The target is the cell wall synthesis protein Wag31 from Gordonia, possibly a single domain of it.

Target sequence: MSDTKSVALPHMLTPENIRLVRLQPTRPFEKGYREADVDQFLRLVEDDFRELQRRVDGGTAAVKSSSESAETRRLERTLLPEEIRDAAFSKPPFGSRGYHEDEVDQFLDEVEATVRILRGLLSKYEAL

Starting binder sequence: REERERELRELRELYEYYQRLVEELERRGIDSPEDHRLLRNYFYYLEIAEVELRRVIGAMNGSYIPRSERRRRREEEEEAGGAAA

Predicted structure:
Amino acid sequence: MSDTKSVALPHMLTPENIRLVRLQPTRPFEKGYREADVDQFLRLVEDDFRELQRRVDGGTAAVKSSSESAETRRLERTLLPEEIRDAAFSKPPFGSRGYHEDEVDQFLDEVEATVRILRGLLSKYEAL
Amino acid sequence: REERERELRELRELYEYYQRLVEELERRGIDSPEDHRLLRNYFYYLEIAEVELRRVIGAMNGSYIPRSERRRRREEEEEAGGAAA
């Protein structure tokens, strides 16, 4: 099935990719996103990715439960793709570094796509 | 334009390929652990293809604009003198 790799597919991010991402800092006074805001958001994303990945790896058996369990409530509290797409960040404090906007935006586009894929997989696995 | 149309065609072919595999598997019945592994694998590629198809189609018709592109458009508007107070 090596022929199926000929199409460029989006990268599936892991929680470790979120935790270890290196975003290039700006120079002082350059336009950018406030580091603290981005870092805080990415910590939320990492936690959500761990929950989503855990449920995907647990397979259909864990998701086939008809119970409205605490696990269902945890999934409901994860970020939606639209929340990632629409996340807004403040400017860096005057004289402080931020993150380059292009790098943050491009990374968050990958995060959004990964969340859509993971949530879609869980939905498909539940219909089994 | 031609690159996007080729990309769209290739993604549709990929989607249809895995969709056929799922339909064939469902027709035979999903019993064994191997059947379940195959189904999960097919869903994996179907979901990836579906998400990317939506992004490509949305980009072609203007209904999807990623964060980087949205910011780029705002910056172009500001350079063109669109400084709205």

All structures and binding effects here come from computation, not from measurement.

What is your best estimate of how binding responds to L to D at position 11, L to F at 14, Y to V at 64 and E to L at 78? It weakens greatly, by this estimate. Binder L11 (first helix) and E78 (third helix) have no stable contacts, L14 grazes target V7 and L9, and loop residue Y64 grazes target E112. The candidate has no reliable pose, which such sparse contacts do not explain. The starting design remains the running best.

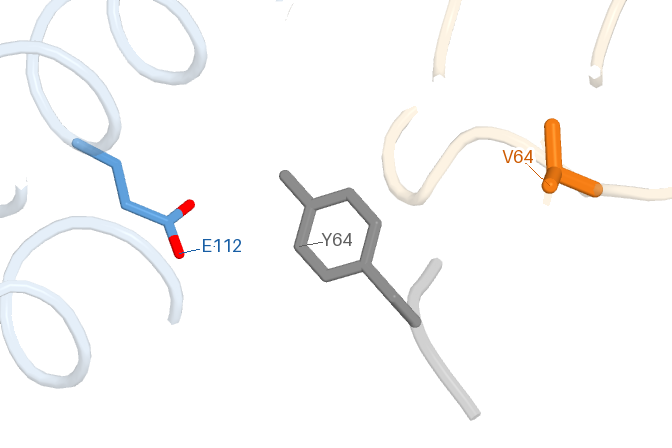
Y to V at position 64 near target E112, overlaid on the earlier pose, with the old side chain gray, the new one orange and the target blue. The close-ups each come from a single predicted structure, whose polar contacts are dashed; the text follows the consensus of the predictions, so the two can differ.

What do L to Y at position 11, Y to Q at 45, R to E at 70 and R to K at 71 do to the complex? They are predicted to weaken it. Position 11 stays free of contacts, while second-helix position 45 loosens against target L9. In the third helix, position 70 loses its hydrogen bond to the backbone of target R85. Binder R71 forms salt bridges with target E101, D102 and D105, but lysine keeps only E101. Any of these losses could contribute.

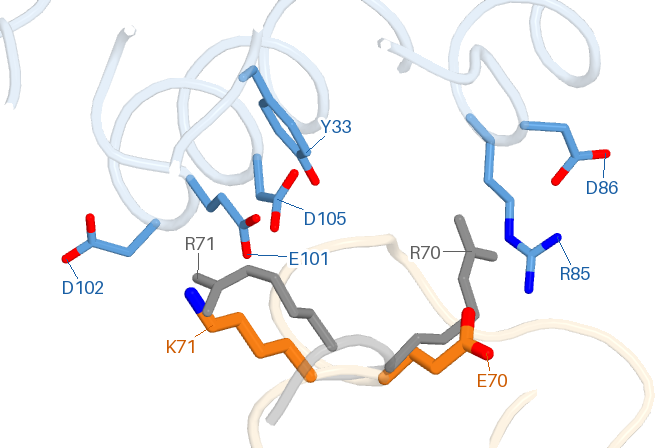
R to K at position 71 and R to E at 70, with target R85, E101, D102 and D105.

Is Y to R at position 18 favourable or unfavourable for binding? Unfavourable, in the prediction. Neither side chain holds the target from this first-helix position. Binder R71 loses its salt bridge with target E101, so the effect may be indirect.

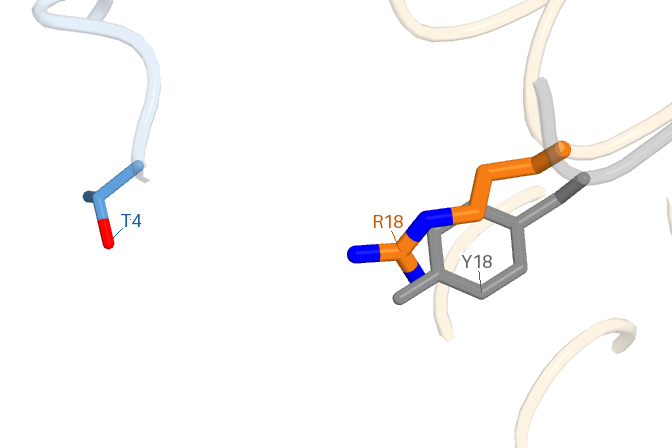
Y to R at position 18, with target T4.

Where does R to E at position 67 leave the binder relative to the running best? Far behind in predicted binding. Third-helix R67 hydrogen-bonds to the backbone of target R85 and A87, rests against L108 and pairs with D105. With glutamate, no dependable pose emerges, plausibly because it cannot donate those hydrogen bonds and would repel D105.

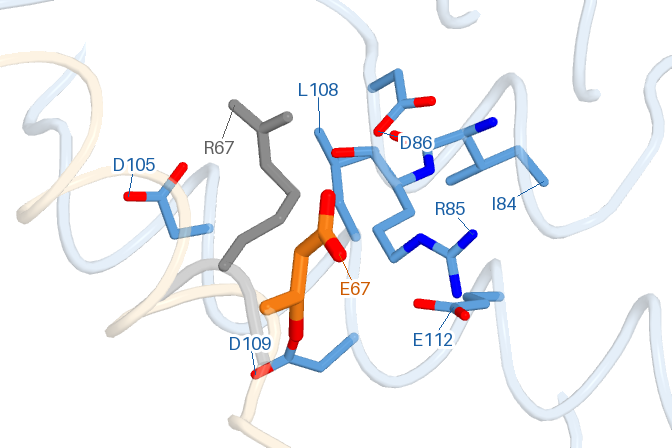
R to E at position 67, with target R85, D105, L108 and D109.

Which binds more tightly, the running best or a candidate with L to G at position 39, F to M at 43, Y to S at 44 and R to K at 71? The running best, by a wide predicted margin. In the second helix, binder L39 covers target L128, F43 lies against K124, Y125 and L128, and Y44 meets M12 and L121. The candidate finds no convincing pose. It sheds hydrophobic bulk and alters the salt-bridging R71 at once, so the cause cannot be isolated.

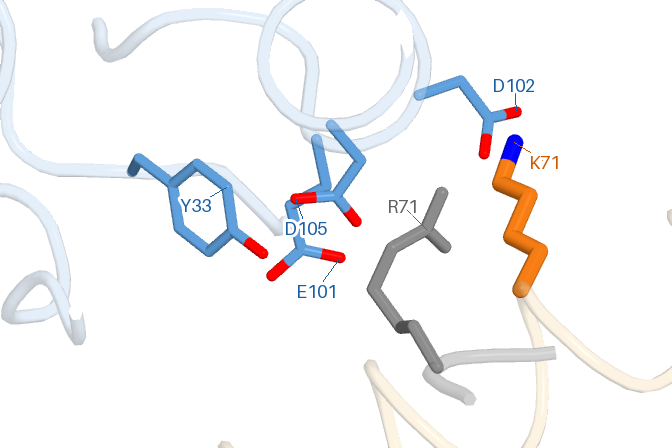
R to K at position 71, overlaid on the earlier pose, with target E101, D102 and D105.

Do Y to S at position 64 and R to Y at 71 make this a weaker binder? Yes, weaker as modelled. Serine drops the light touch on target E112. Tyrosine gives up the salt bridges and lies against target A87 and A88 as the pose shifts. That packing may be a poor replacement for charge pairing.

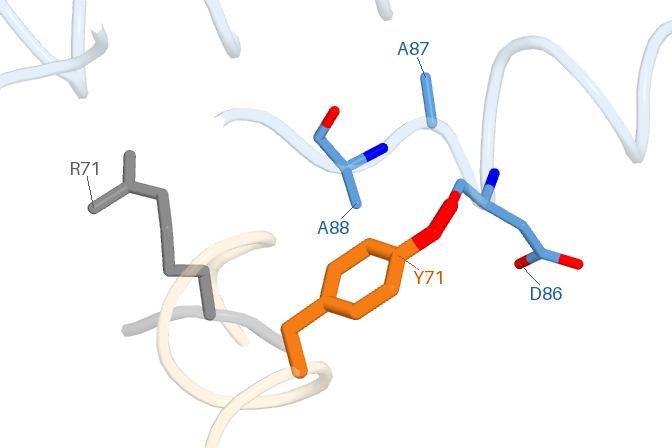
R to Y at position 71, with the old binder overlaid on the new pose, near target D86, A87 and A88.

Would you estimate that Y to P at position 17, E to D at 47, R to N at 55 and R to K at 67 strengthen, weaken or preserve binding? They weaken it sharply, by this estimate. Binder Y17 brushes target T4, and R55 brushes D109 and A113. Second-helix E47 lies along target I117, G120 and L121 and pairs with K124. The candidate has no trustworthy pose. Proline may disrupt the first helix, and lysine lacks arginine's branched set of hydrogen-bond donors, but neither is tested alone.

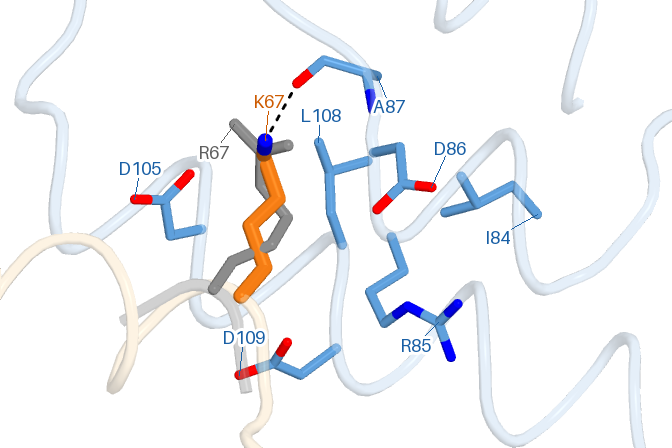
R to K at position 67, with target I84, R85, A87 and D105.

What does Y to L at position 44 do to the strength of the complex? It strengthens it in the model. Tyrosine contacts target M12 and L121, and leucine keeps L121. Binder E10 now meets target V7, and E47 settles against K124. A medium-sized aliphatic side chain may fit this hydrophobic patch better than a large ring. This candidate becomes the running best.

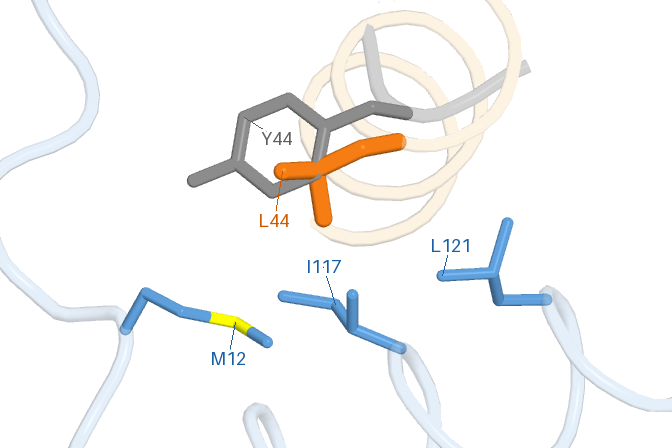
Y to L at position 44, with target M12, I117 and L121.

Are I to T at position 48, M to L at 60, R to E at 74 and A to G at 80 favourable for binding? They are computed to be unfavourable. Of these positions, only 48 in the second helix holds the target. Isoleucine contacts target L9, M12 and I117, while threonine swaps M12 for P10 and puts a hydroxyl in nonpolar surroundings. Salt bridges from binder R71 to target D102 and binder E75 to target K31 also disappear, so several causes are possible.

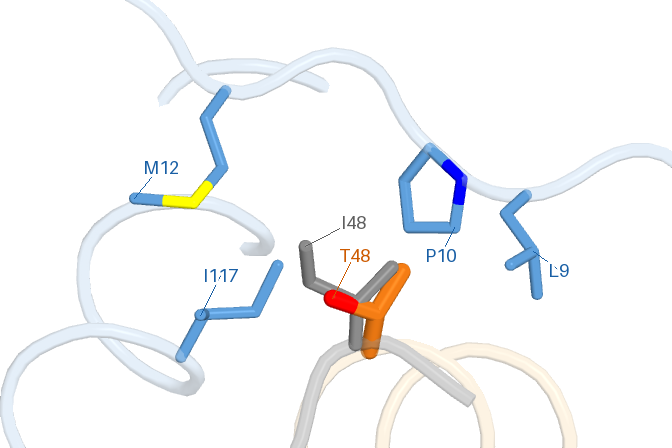
I to T at position 48, with target L9, P10, M12 and I117.

Where does the candidate with R to Y at position 67 stand against the running best? Far behind, by prediction. In the running best, R67 bonds to the backbone of target I84, R85 and A87. Tyrosine keeps the A87 bond and still packs against D105 and L108, but loses the other bonds and the D105 salt bridge. Filling the space is apparently not enough.

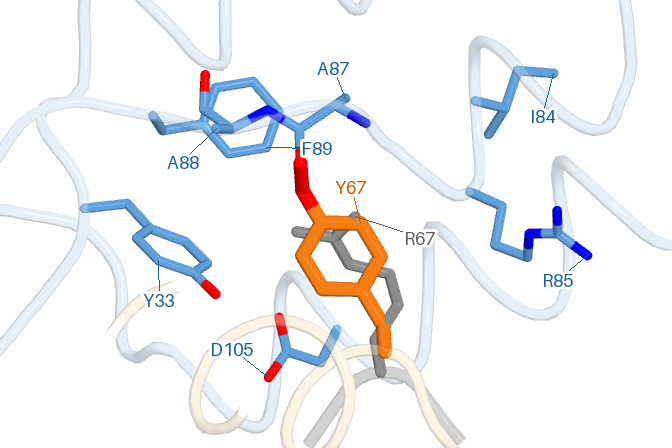
R to Y at position 67, with target I84, R85, A87 and D105.

Which holds the target more tightly, the running best or the candidate with R to W at position 71? The running best is expected to. Tryptophan makes no lasting contact where arginine pairs with target E101, D102 and D105. This lone substitution suggests that the acidic cluster needs a positive partner.

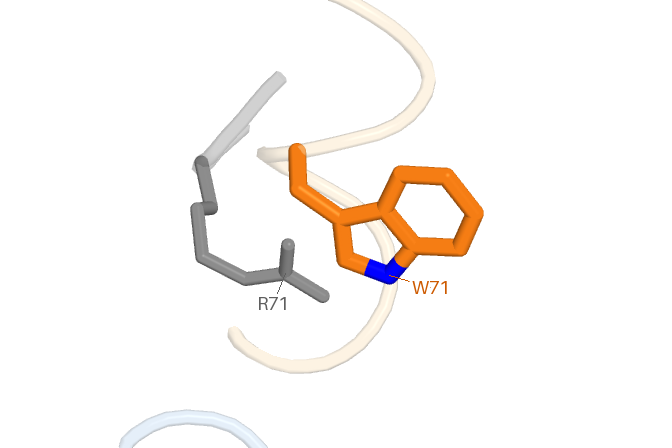
R to W at position 71, with the old binder overlaid on the new pose and no target residue close enough to draw.

Do R to F at position 6, R to D at 40, F to I at 43 and L to P at 44 weaken binding? Yes, greatly, in the prediction. First-helix position 6 stays off the target. In the second helix, position 40 loosens against target Y125, and position 43 loses L128. Proline still touches target L121, but may distort the helix carrying all these contacts.

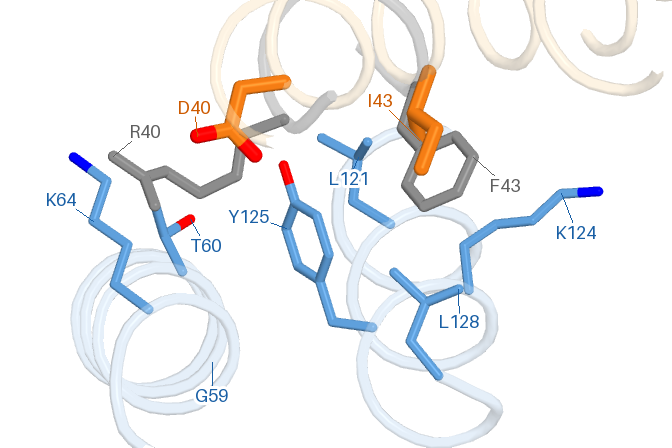
F to I at position 43 and R to D at 40, with target T60, K124, Y125 and L128.

What is your best estimate for R to Y at position 6 alone? It weakens binding, by this estimate. Neither residue makes a stable contact, and binder S68 even gains a hydrogen bond to target D109. The contacts do not account for the result.

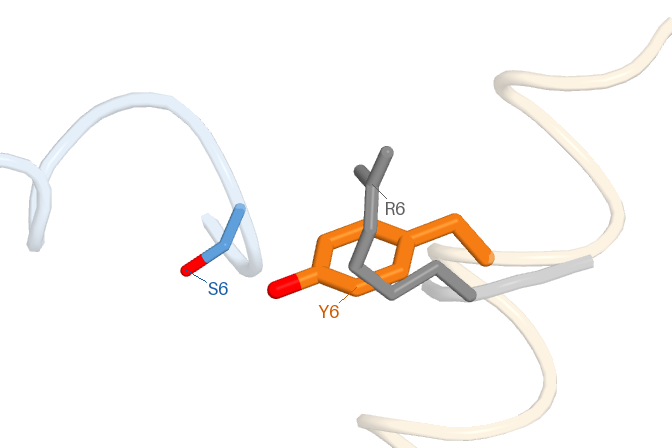
R to Y at position 6, with the old binder overlaid on the new pose, near target S6.

What do R to P at position 6, E to A at 10, L to F at 44 and R to L at 67 do to the complex? They weaken it, as computed. Position 6 remains out of contact, position 10 loses target V7, and phenylalanine only skims L121. Leucine at 67 packs against target R85, D105, L108 and D109, but cannot supply arginine's salt bridge or side-chain hydrogen bonds. The losses fit the earlier results at 44 and 67, though their shares are unknown.

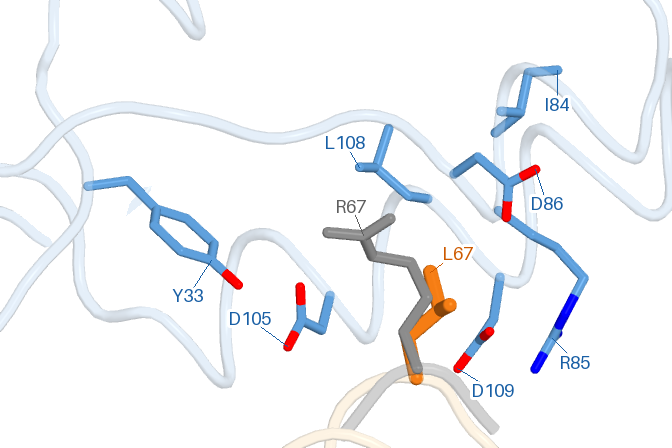
R to L at position 67, with target R85, D105, L108 and D109.

Are R to L at position 4, R to H at 40, E to Y at 52 and S to A at 68 favourable or unfavourable? Favourable, according to the model. Position 4 stays off the target, and 68 still only grazes D102 and D105. Histidine hydrogen-bonds to target Y125. At second-helix position 52, where glutamate has no stable contact in the running best, tyrosine lies against target P10 and A113. Binder E50 and R55 gain salt bridges with target K124 and E112, although I48 loses L9 and M12. The gains plausibly outweigh the losses, with no single substitution shown to be responsible. This candidate becomes the running best.

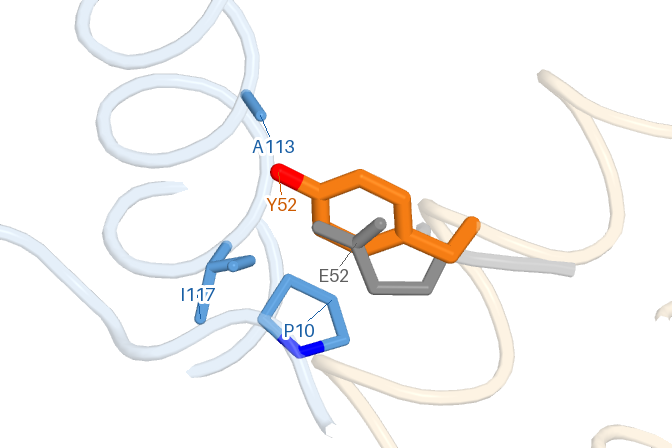
E to Y at position 52, with target P10, A113 and I117.

Where do L to F at position 14, F to Y at 43, A to V at 68 and R to H at 71 place the binder? Far behind the running best in predicted binding. F14 gains target L9, and V68 gains D105 and Q106. However, Y43 leaves target K124 and Y125, and H71 trades the salt bridges for a hydrogen bond to E101. The added packing seemingly cannot compensate.

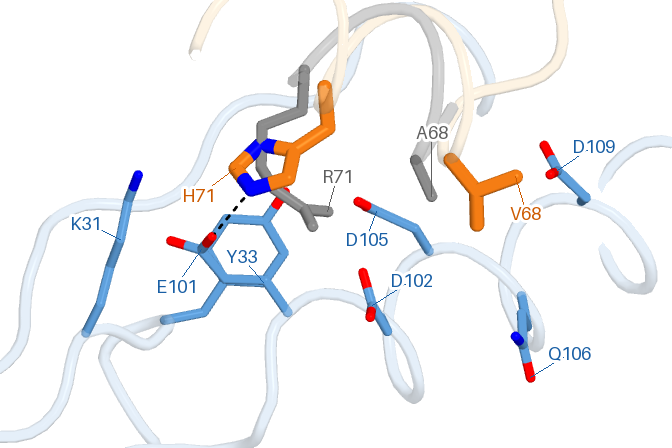
R to H at position 71 and A to V at 68, with target E101, D102, D105 and Q106.

Which binds more tightly, the running best or the candidate with F to L at position 43 and E to A at 47? The candidate, by prediction. Leucine preserves the contacts with target K124 and Y125. Alanine gives up the K124 salt bridge but stays against target I117 and L121. Removing a charge beside these nonpolar residues may help, particularly as binder E50 also pairs with K124, but the substitutions are not tested separately. Both are kept.

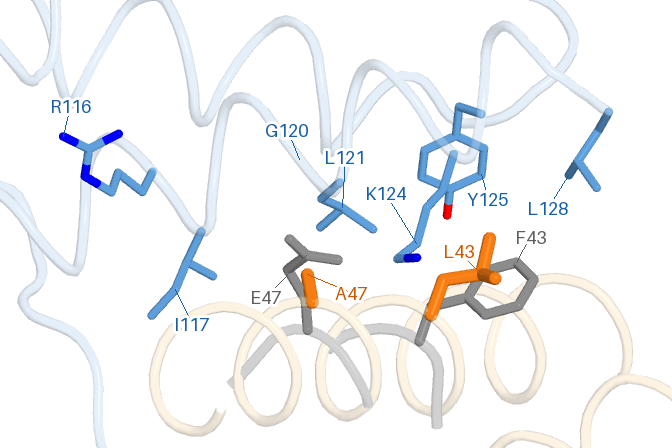
E to A at position 47 and F to L at 43, with target I117, L121, K124 and Y125.

This last candidate is the best overall, with a confidently modelled interface and far better predicted binding than the start. It carries L4, H40, L43, L44, A47, Y52 and A68.

Final binder sequence: REELERELRELRELYEYYQRLVEELERRGIDSPEDHRLLHNYLLYLAIAEVYLRRVIGAMNGSYIPRAERRRRREEEEEAGGAAA

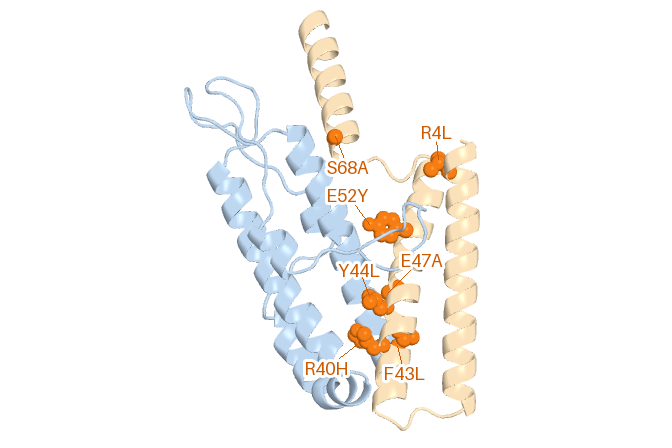
The final complex, with the target pale blue, the binder pale orange and side chains that differ from the start as orange spheres.

The predictions favor a binder that serves two kinds of target surface. Along the second helix, they favor compact nonpolar side chains at 43, 44, 47, 48 and 51, facing target M12, A113, I117, L121 and Y125. Around these, binder H40 bonds to target Y125, Y52 covers P10, and E50 and R55 pair with K124 and E112. Of the retained substitutions, only leucine at 44 is supported on its own.

On the third helix, the predictions favor arginine at 67, for target D105 and the backbone of I84, R85 and A87, and at 71, for E101, D102 and D105. Every candidate replacing either fares worse, so those substitutions are the clearest ones to avoid. Proline in the helices and polar replacements at 44 or 48 also look risky, though they appear only alongside other changes. Even positions without contacts, such as 6 and 18, cannot be assumed free to vary.